# Recognition of a GerMN domain by a nanobody

A loop tyrosine is the most distinctive residue of this site on a GerMN domain-containing protein from Spirochaetota: all three CDR loops of the starting nanobody meet it. The structures and outcomes described here are computed, and none has been measured.

Target sequence: MKIYLSKFDENSGLSLISTYRVLNLGDAPLTSTISALLKGPTSEEQNNDIITNVPGNTFLRSIYVKEGVAYIDLSENFENNPYGRESTVLQLKQIVYTATEFSSVKAVQFLINGKIKAYIGGDGVIISKPLKRNDFS

Starting binder: EVQLVESGGGVVQPGGSLRLSCVASRIIFRLGYIAWYRQTPGNQRDWLATIRFGDYTSYADSVKGRFTVSRDNAKNTVYLQMNSLRPEDTALYYCRDMLYGYWGQGTLVTVSS

Predicted structure:
């Protein structure tokens, strides 16, 4: 399965990158894929400057899809990003791009501890409504 | 421009311990995603340990169980605690910010009897 992480490049800075996981998808392939993303980069990926903007110890609480929207409920550590807008945007992009690799998913609605929040991060990136790939241009 | 500054290197006998520190040159720069590397002459820098925001840590197999990375958010400082040091741990040690790519100048650790 394709997942999205981030990479620093000395010429272009911090950007989104796709990578792969070999997963036992079972009956819940979206859940398995998001859970693999939340584990972050492997040791080999870290040696190649692959990182994640998703805070560590962020757990998937629940996920369901309704009318093309994946409702992804994350633990409170998801809000624990001390960096600015660029990092916070990538934090969201990693999950939105990974979830929208599934043809049944067009957008992601974030929840934190079961609640829809208006903003995330110190620069106030809006998460109150479902986010699509096009919302990150 | 931000510079990272390592400290705490020195000479220690085998089996000894050292604690390295990493701070930023600007007080507002957060050390949220920091990795430690080491380098011997003529070789590339080797990744050792990472701490990222959310206090998640990971380690290279060569140091797992002997080295511990930690962060004190109040002091905006990242530490590398090195225990059970061996002569092969002799190297120049760097911290690096993984989000913006800033490197420190390094602190020398020498393990010798």
């Amino acid at each position: 399965m394709k997942i999205y992480l981030s990479k620093f490049d000395e010429n272009s800075g911090l950007s989104l990158i796709s990578t792969y996981r070999v997963l036992n998808l079972g009956d819940a392939p979206l859940t398995s894929t998001i859970s693999a993303l939340l584990k972050g980069p492997t040791s080999e990926e870290q040696n190649n400057d692959i990182i994640t903007n998703v805070p560590g110890n962020t757990f998937l609480r629940s996920i369901y899809v309704k009318e093309g929207v994946a409702y992804i409920d994350l633990s409170e550590n998801f809000e624990n990003n001390p960096y600015g807008r660029e990092s916070t945007v990538l934090q969201l992009k990693q999950i939105v791009y990974t979830a929208t690799e599934f043809s049944s998913v067009k957008a992601v609605q974030f929840l934190i501890n079961g609640k829809i929040k208006a903003y995330i991060g110190g620069d106030g990136v809006i998460i109150s409504k479902p986010l699509k790939r096009n919302d990150f241009s | 421009e931000v510079q990272l500054v390592e400290s705490g290197g020195g000479v220690v006998q085998p089996g000894g311990s050292l604690r390295l520190s990493c701070v930023a040159s600007r007080i507002i720069f957060r050390l949220g995603y920091i990795a430690w590397y080491r380098q011997t002459p003529g070789n590339q820098r080797d990744w050792l340990a990472t701490i990222r925001f959310g206090d998640y840590t990971s380690y290279a197999d060569s140091v797992k169980g002997r080295f511990t990375v930690s962060r004190d958010n109040a002091k905006n400082t990242v530490y590398l605690q090195m225990n059970s040091l061996r002569p092969e741990d002799t190297a120049l040690y760097y911290c690096r910010d993984m989000l913006y790519g800033y490197w420190g100048q390094g602190t020398l650790v020498t393990v010798s009897s």

Numbering is sequential along each chain, with no antibody scheme applied. The target's tyrosine is Y83, and the site also includes D49, the loop from I51 to N57, helical S43, Q46 and N47, and strand residues F8 and L14. Each trial mutates the best binder so far, called the incumbent.

## Trial 1: G54D

Binding is examined for the G54D variant, and the prediction is approximate parity with the incumbent. In CDR2, the glycine backbone hydrogen-bonds to target N57. Aspartate bonds instead to target N77 and the backbone of target G56. Meanwhile, binder R30 loses its backbone bond to target Y83, and binder R52 and F53 leave target T52 and N53, respectively. Gains and losses may cancel, and the starting design stays.

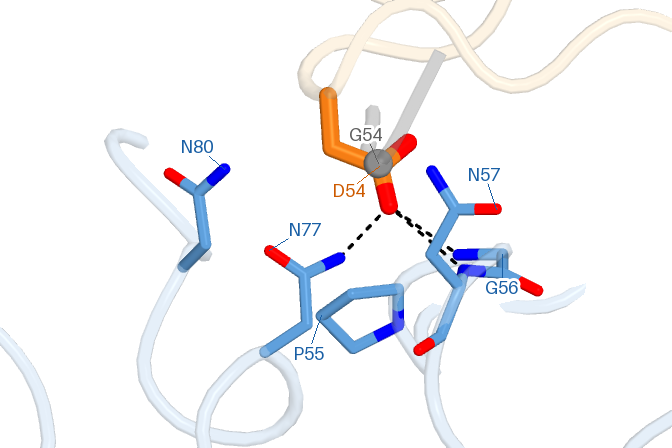
G54D, with the old residue in gray, the new side chain in orange and target P55, G56, N57, N77 and N80 in blue. Here and below, any dashes link polar atoms that lie close in one sampled model; some don't hold up in repeat predictions, and the text doesn't count them.

## Trial 2: Y33N

The binder bearing Y33N is predicted to engage the target far less tightly than the incumbent does. This CDR1 tyrosine rests against target I51, hydrogen-bonds to the backbone of target T52 and bonds through its own backbone to target Y83. With asparagine, no reliable complex emerges. The small amide probably offers neither the ring's surface nor its reach.

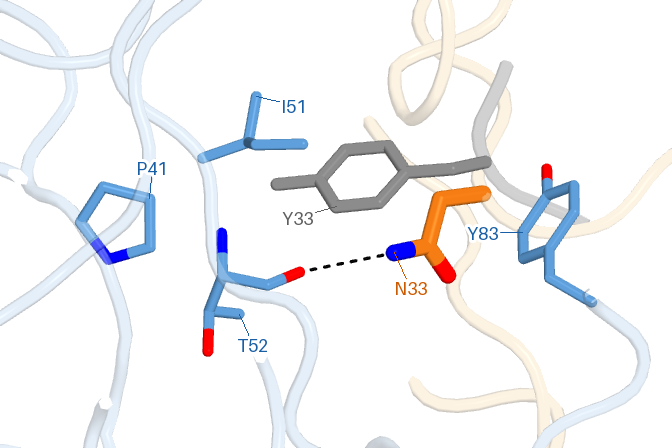
Y33N beside target P41, I51, T52 and Y83.

## Trial 3: R96V

Under R96V, modelled binding is far worse. The CDR3 arginine forms a salt bridge with target D49, which short, uncharged valine cannot replace. The variant cannot be placed with confidence, so the missing charge pair is an inferred cause.

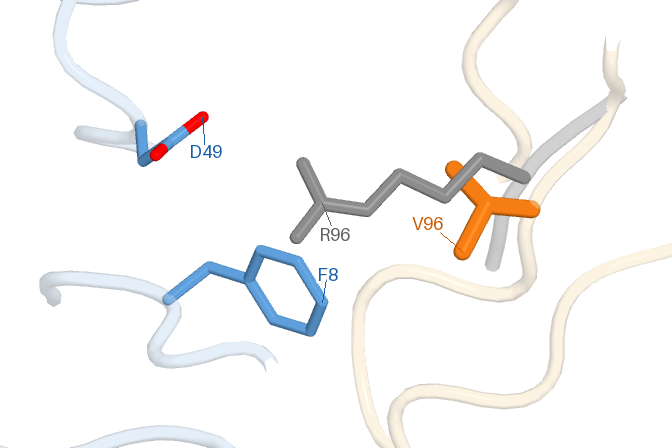
R96V with target F8 and D49.

## Trial 4: R52N

For R52N, the computed result is a loss of binding relative to the incumbent. Arginine in CDR2 lies against target T52 and hydrogen-bonds to the backbone of target V54. Asparagine only grazes these residues and target G56. Although it can donate hydrogen bonds, it seems too short to do so here.

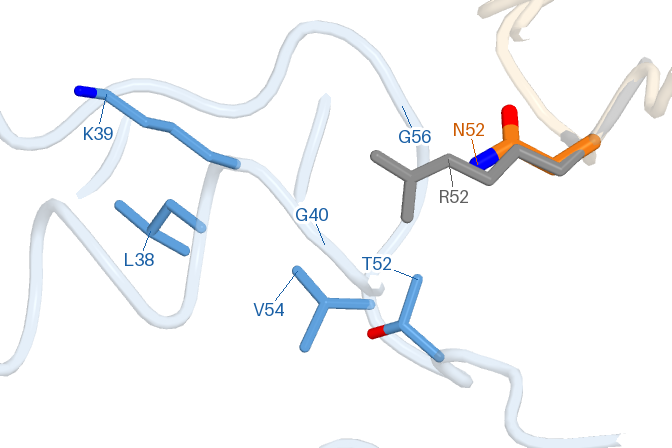
R52N among target residues including T52, V54 and G56.

## Trial 5: Y100W

With Y100W, the binder is expected to hold the target less tightly than the incumbent does. Both rings at this CDR3 position contact target Y83, and tryptophan also reaches target E86. However, binder R30 gives up its packing against target P82 and its backbone bond to Y83. The larger ring may gain contact at the expense of CDR1's fit.

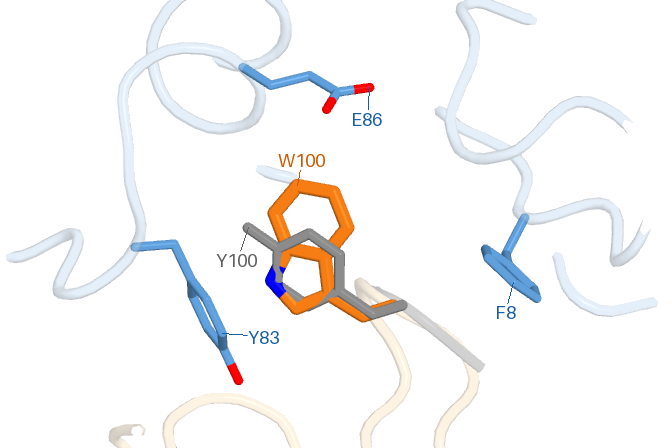
Y100W with target F8, Y83 and E86.

## Trial 6: D55N

Under D55N, predicted binding is worse. Acid and amide alike only brush target N57 from CDR2. Binder Y33 gains packing against target Y83, while binder R30 loses its backbone bond there. That bond also disappears with G54D at no net cost, so the contacts do not clearly explain this result.

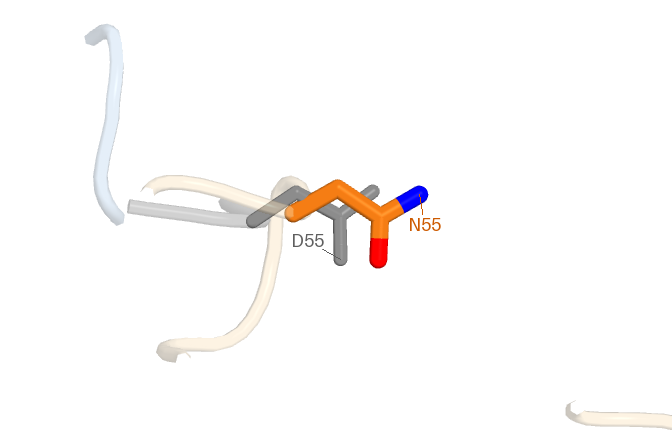
D55N, with no target residue near enough to be drawn.

## Trial 7: G54N

The G54N variant yields a predicted gain in binding over the incumbent. Glycine's backbone bond to target N57 disappears, and asparagine finds no lasting partner, but its CDR2 neighbours adjust. Binder R52 shifts its packing from target T52 to P55, and binder F53 gains contact with target N80 and a backbone bond to Y83. Binder R30 releases target P82 and Y83.

The benefit is plausibly indirect, through the seating of the loop. Since aspartate only draws level, removing glycine is evidently not sufficient. G54N is carried forward.

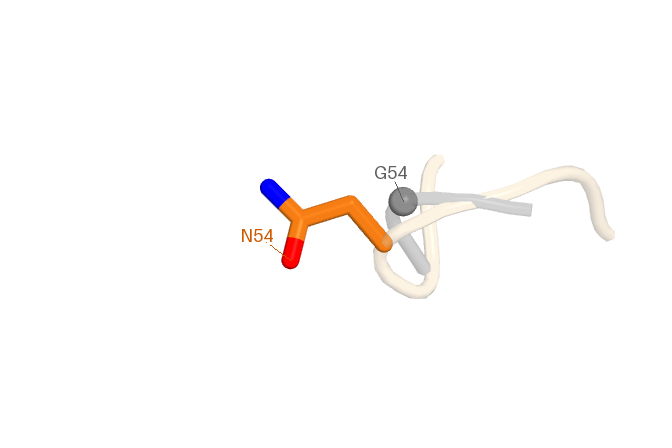
G54N, with the old binder laid onto the new pose and no target residue close enough to be drawn.

## Trial 8: R96T

The binder bearing R96T is modelled as binding far less tightly than the new incumbent. Arginine's salt bridge to target D49 is removed, and no dependable pose results. Threonine is polar, yet it fares much as valine does, suggesting that a hydroxyl cannot stand in for a long, positively charged side chain.

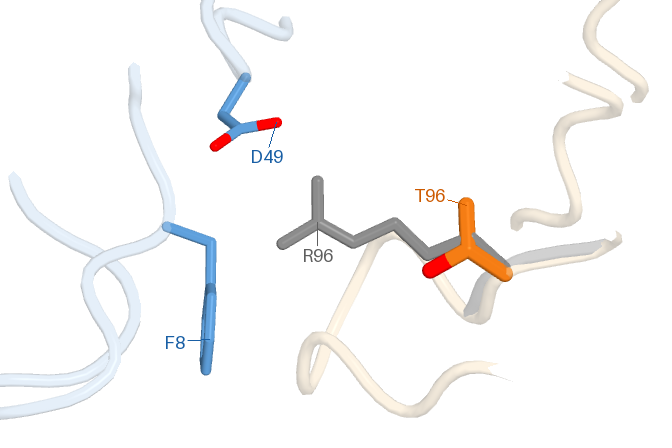
R96T laid onto the earlier design's pose, with target F8 and D49.

## Trial 9: R52F

Under R52F, computed binding is worse. The incumbent's arginine bonds to the backbone of target V54 and leans on P55, whereas phenylalanine lies against target T52 and G56. Binder Y33 loses contact with target I51, a backbone bond to target Y83 passes from binder F53 to Y33, and binder N54 gains a bond to the target's G56 backbone. Both replacements for R52 lack the bond to V54, which suggests that this position needs a donor with reach.

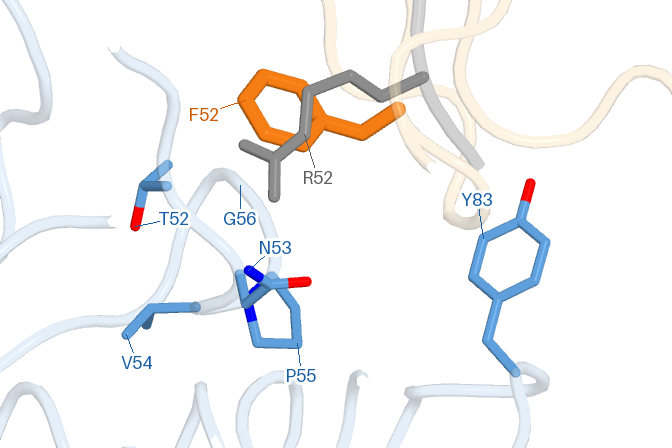
R52F alongside target T52 through G56 and Y83.

## Trial 10: Y100K

For Y100K, the modelled result is a gain in binding over the incumbent. By this stage the tyrosine no longer rests on target Y83 and only skims target F8, as does the lysine. Binder T50 loses its hydrogen bond to target Q46, and no new contact accounts for the improvement. A flexible, charged side chain may simply suit the edge of the interface better than either aromatic ring. Y100K is kept, making the incumbent G54N+Y100K.

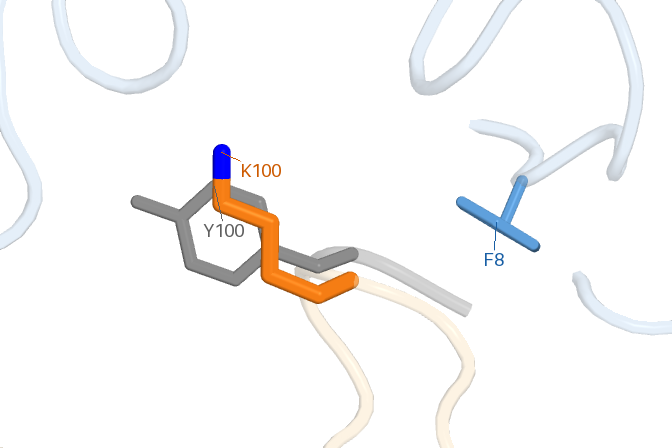
Y100K near target F8.

## Trial 11: F53A

The binder bearing F53A is predicted to engage the target more tightly than the incumbent does. Alanine preserves this CDR2 position's packing against target P82 and Y83, along with its backbone bond to Y83. Binder L31 loses its own contacts with that pair. The phenyl ring therefore appears dispensable in this background, although the contacts do not show why removing it helps. The incumbent becomes F53A+G54N+Y100K.

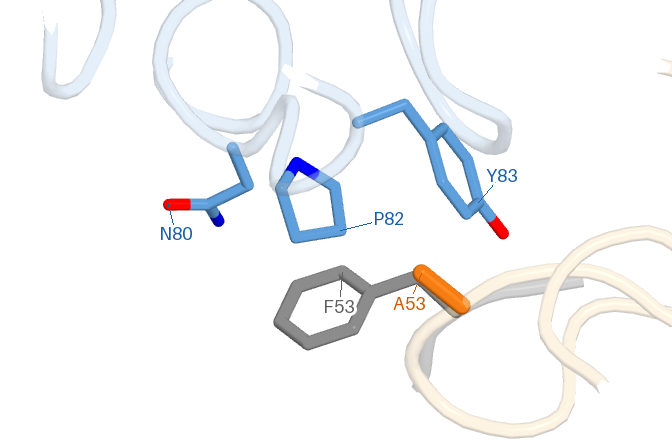
F53A with target N80, P82 and Y83.

## Trial 12: Y33H

Under Y33H, expected binding is far worse. The incumbent's tyrosine sits against target I51 and Y83 and bonds to the backbone of target T52, while the histidine variant has no trustworthy pose. Histidine is aromatic and can hydrogen-bond, but like asparagine it is shorter and more polar than tyrosine. The position seems to need the whole phenol group.

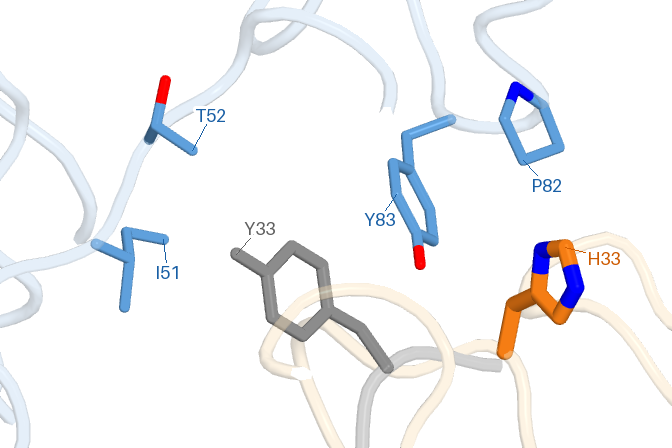
Y33H beside target I51, T52, P82 and Y83.

## Trial 13: R96Y

The R96Y variant gives a large predicted loss of binding relative to the incumbent. Tyrosine cannot reproduce the salt bridge with target D49, and the binder's placement becomes uncertain. Bulk does no better than the small side chains of valine and threonine, pointing to lost positive charge as the likely common cause.

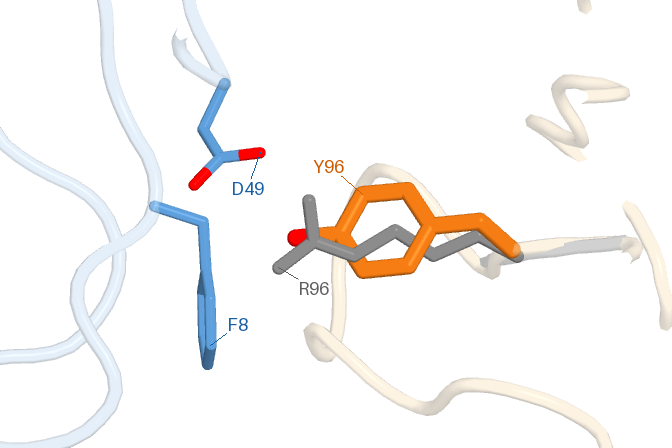
R96Y superposed on the earlier design's pose, with target F8 and D49.

## Trial 14: L99G

With L99G, the binder is computed to hold the target far less tightly than the incumbent does. The CDR3 leucine presses against target Y83, whereas glycine scarcely reaches target F8, L14 or Y83. Binder A53 also loses its packing and backbone bond to Y83, and binder Y33 its bond to the target's T52 backbone. New bonds from binder Y33 to target Y83 and binder N54 to target G56 do not compensate. Lost hydrophobic surface and a more flexible loop probably both contribute.

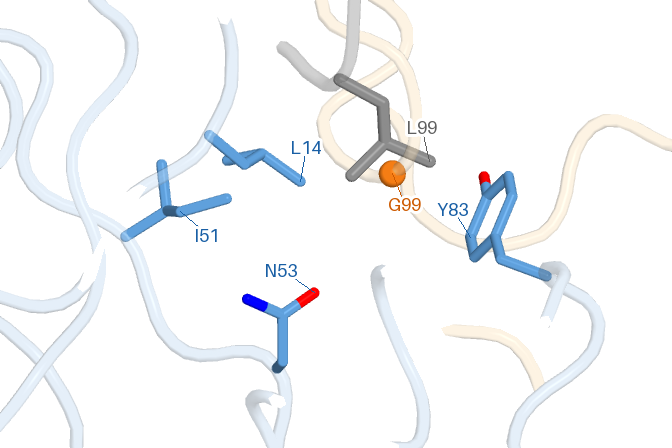
L99G with target L14, I51, N53 and Y83.

## Trial 15: G101F

Under G101F, predicted binding is far worse. Glycine in CDR3 makes only glancing contact with target F8, while phenylalanine lies against F8 and E10. The added contacts do not explain the loss. The loop may need glycine's backbone freedom, or the ring may sit poorly beside the target's acidic E10.

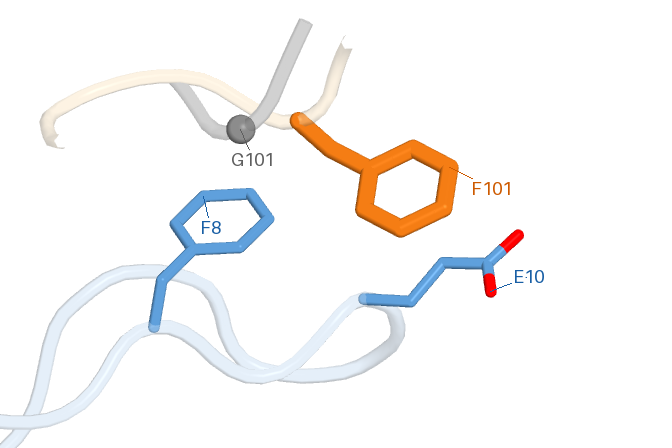
G101F with target F8 and E10.

## The resulting design

The best design is F53A+G54N+Y100K. It has a confidently modelled interface and is predicted to bind far better than the starting nanobody.

Final binder: EVQLVESGGGVVQPGGSLRLSCVASRIIFRLGYIAWYRQTPGNQRDWLATIRANDYTSYADSVKGRFTVSRDNAKNTVYLQMNSLRPEDTALYYCRDMLKGYWGQGTLVTVSS

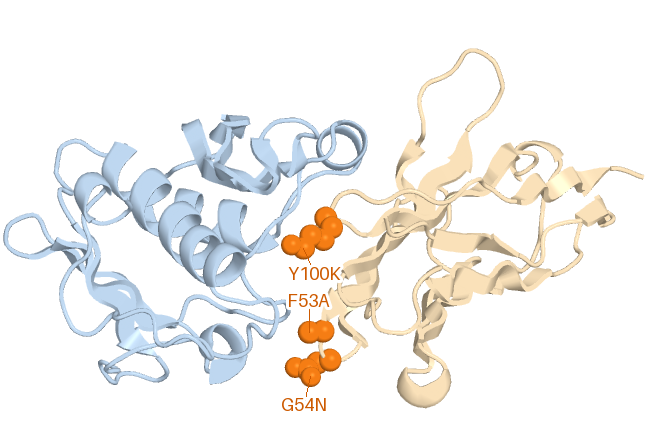
The whole final complex, with the target in pale blue, the binder in pale orange and the side chains changed by F53A+G54N+Y100K as orange spheres.

## What this target wants from a binder

The predictions favor arginine at binder position 96 to pair with target D49, tyrosine at 33 to cover target I51 and Y83 while bonding to the T52 backbone, and a hydrophobic side chain such as leucine at 99 against target Y83. They also favor a long donor, arginine, at binder 52 to reach the target's V54 backbone. Binder Y37 and W47 meet the target helix, binder Y56 meets target G56 and N57, and binder M98 meets target I51, though no mutation tests these contacts.

Around this core, the preferred binder residues are small alanine at 53, neutral asparagine at 54, aspartate at 55, lysine at 100 and glycine at 101. The predictions argue against neutralizing position 96, shortening 33 or 99, replacing the donor at 52, and placing large rings at 100 or 101, where extra contact accompanies weaker modelled binding.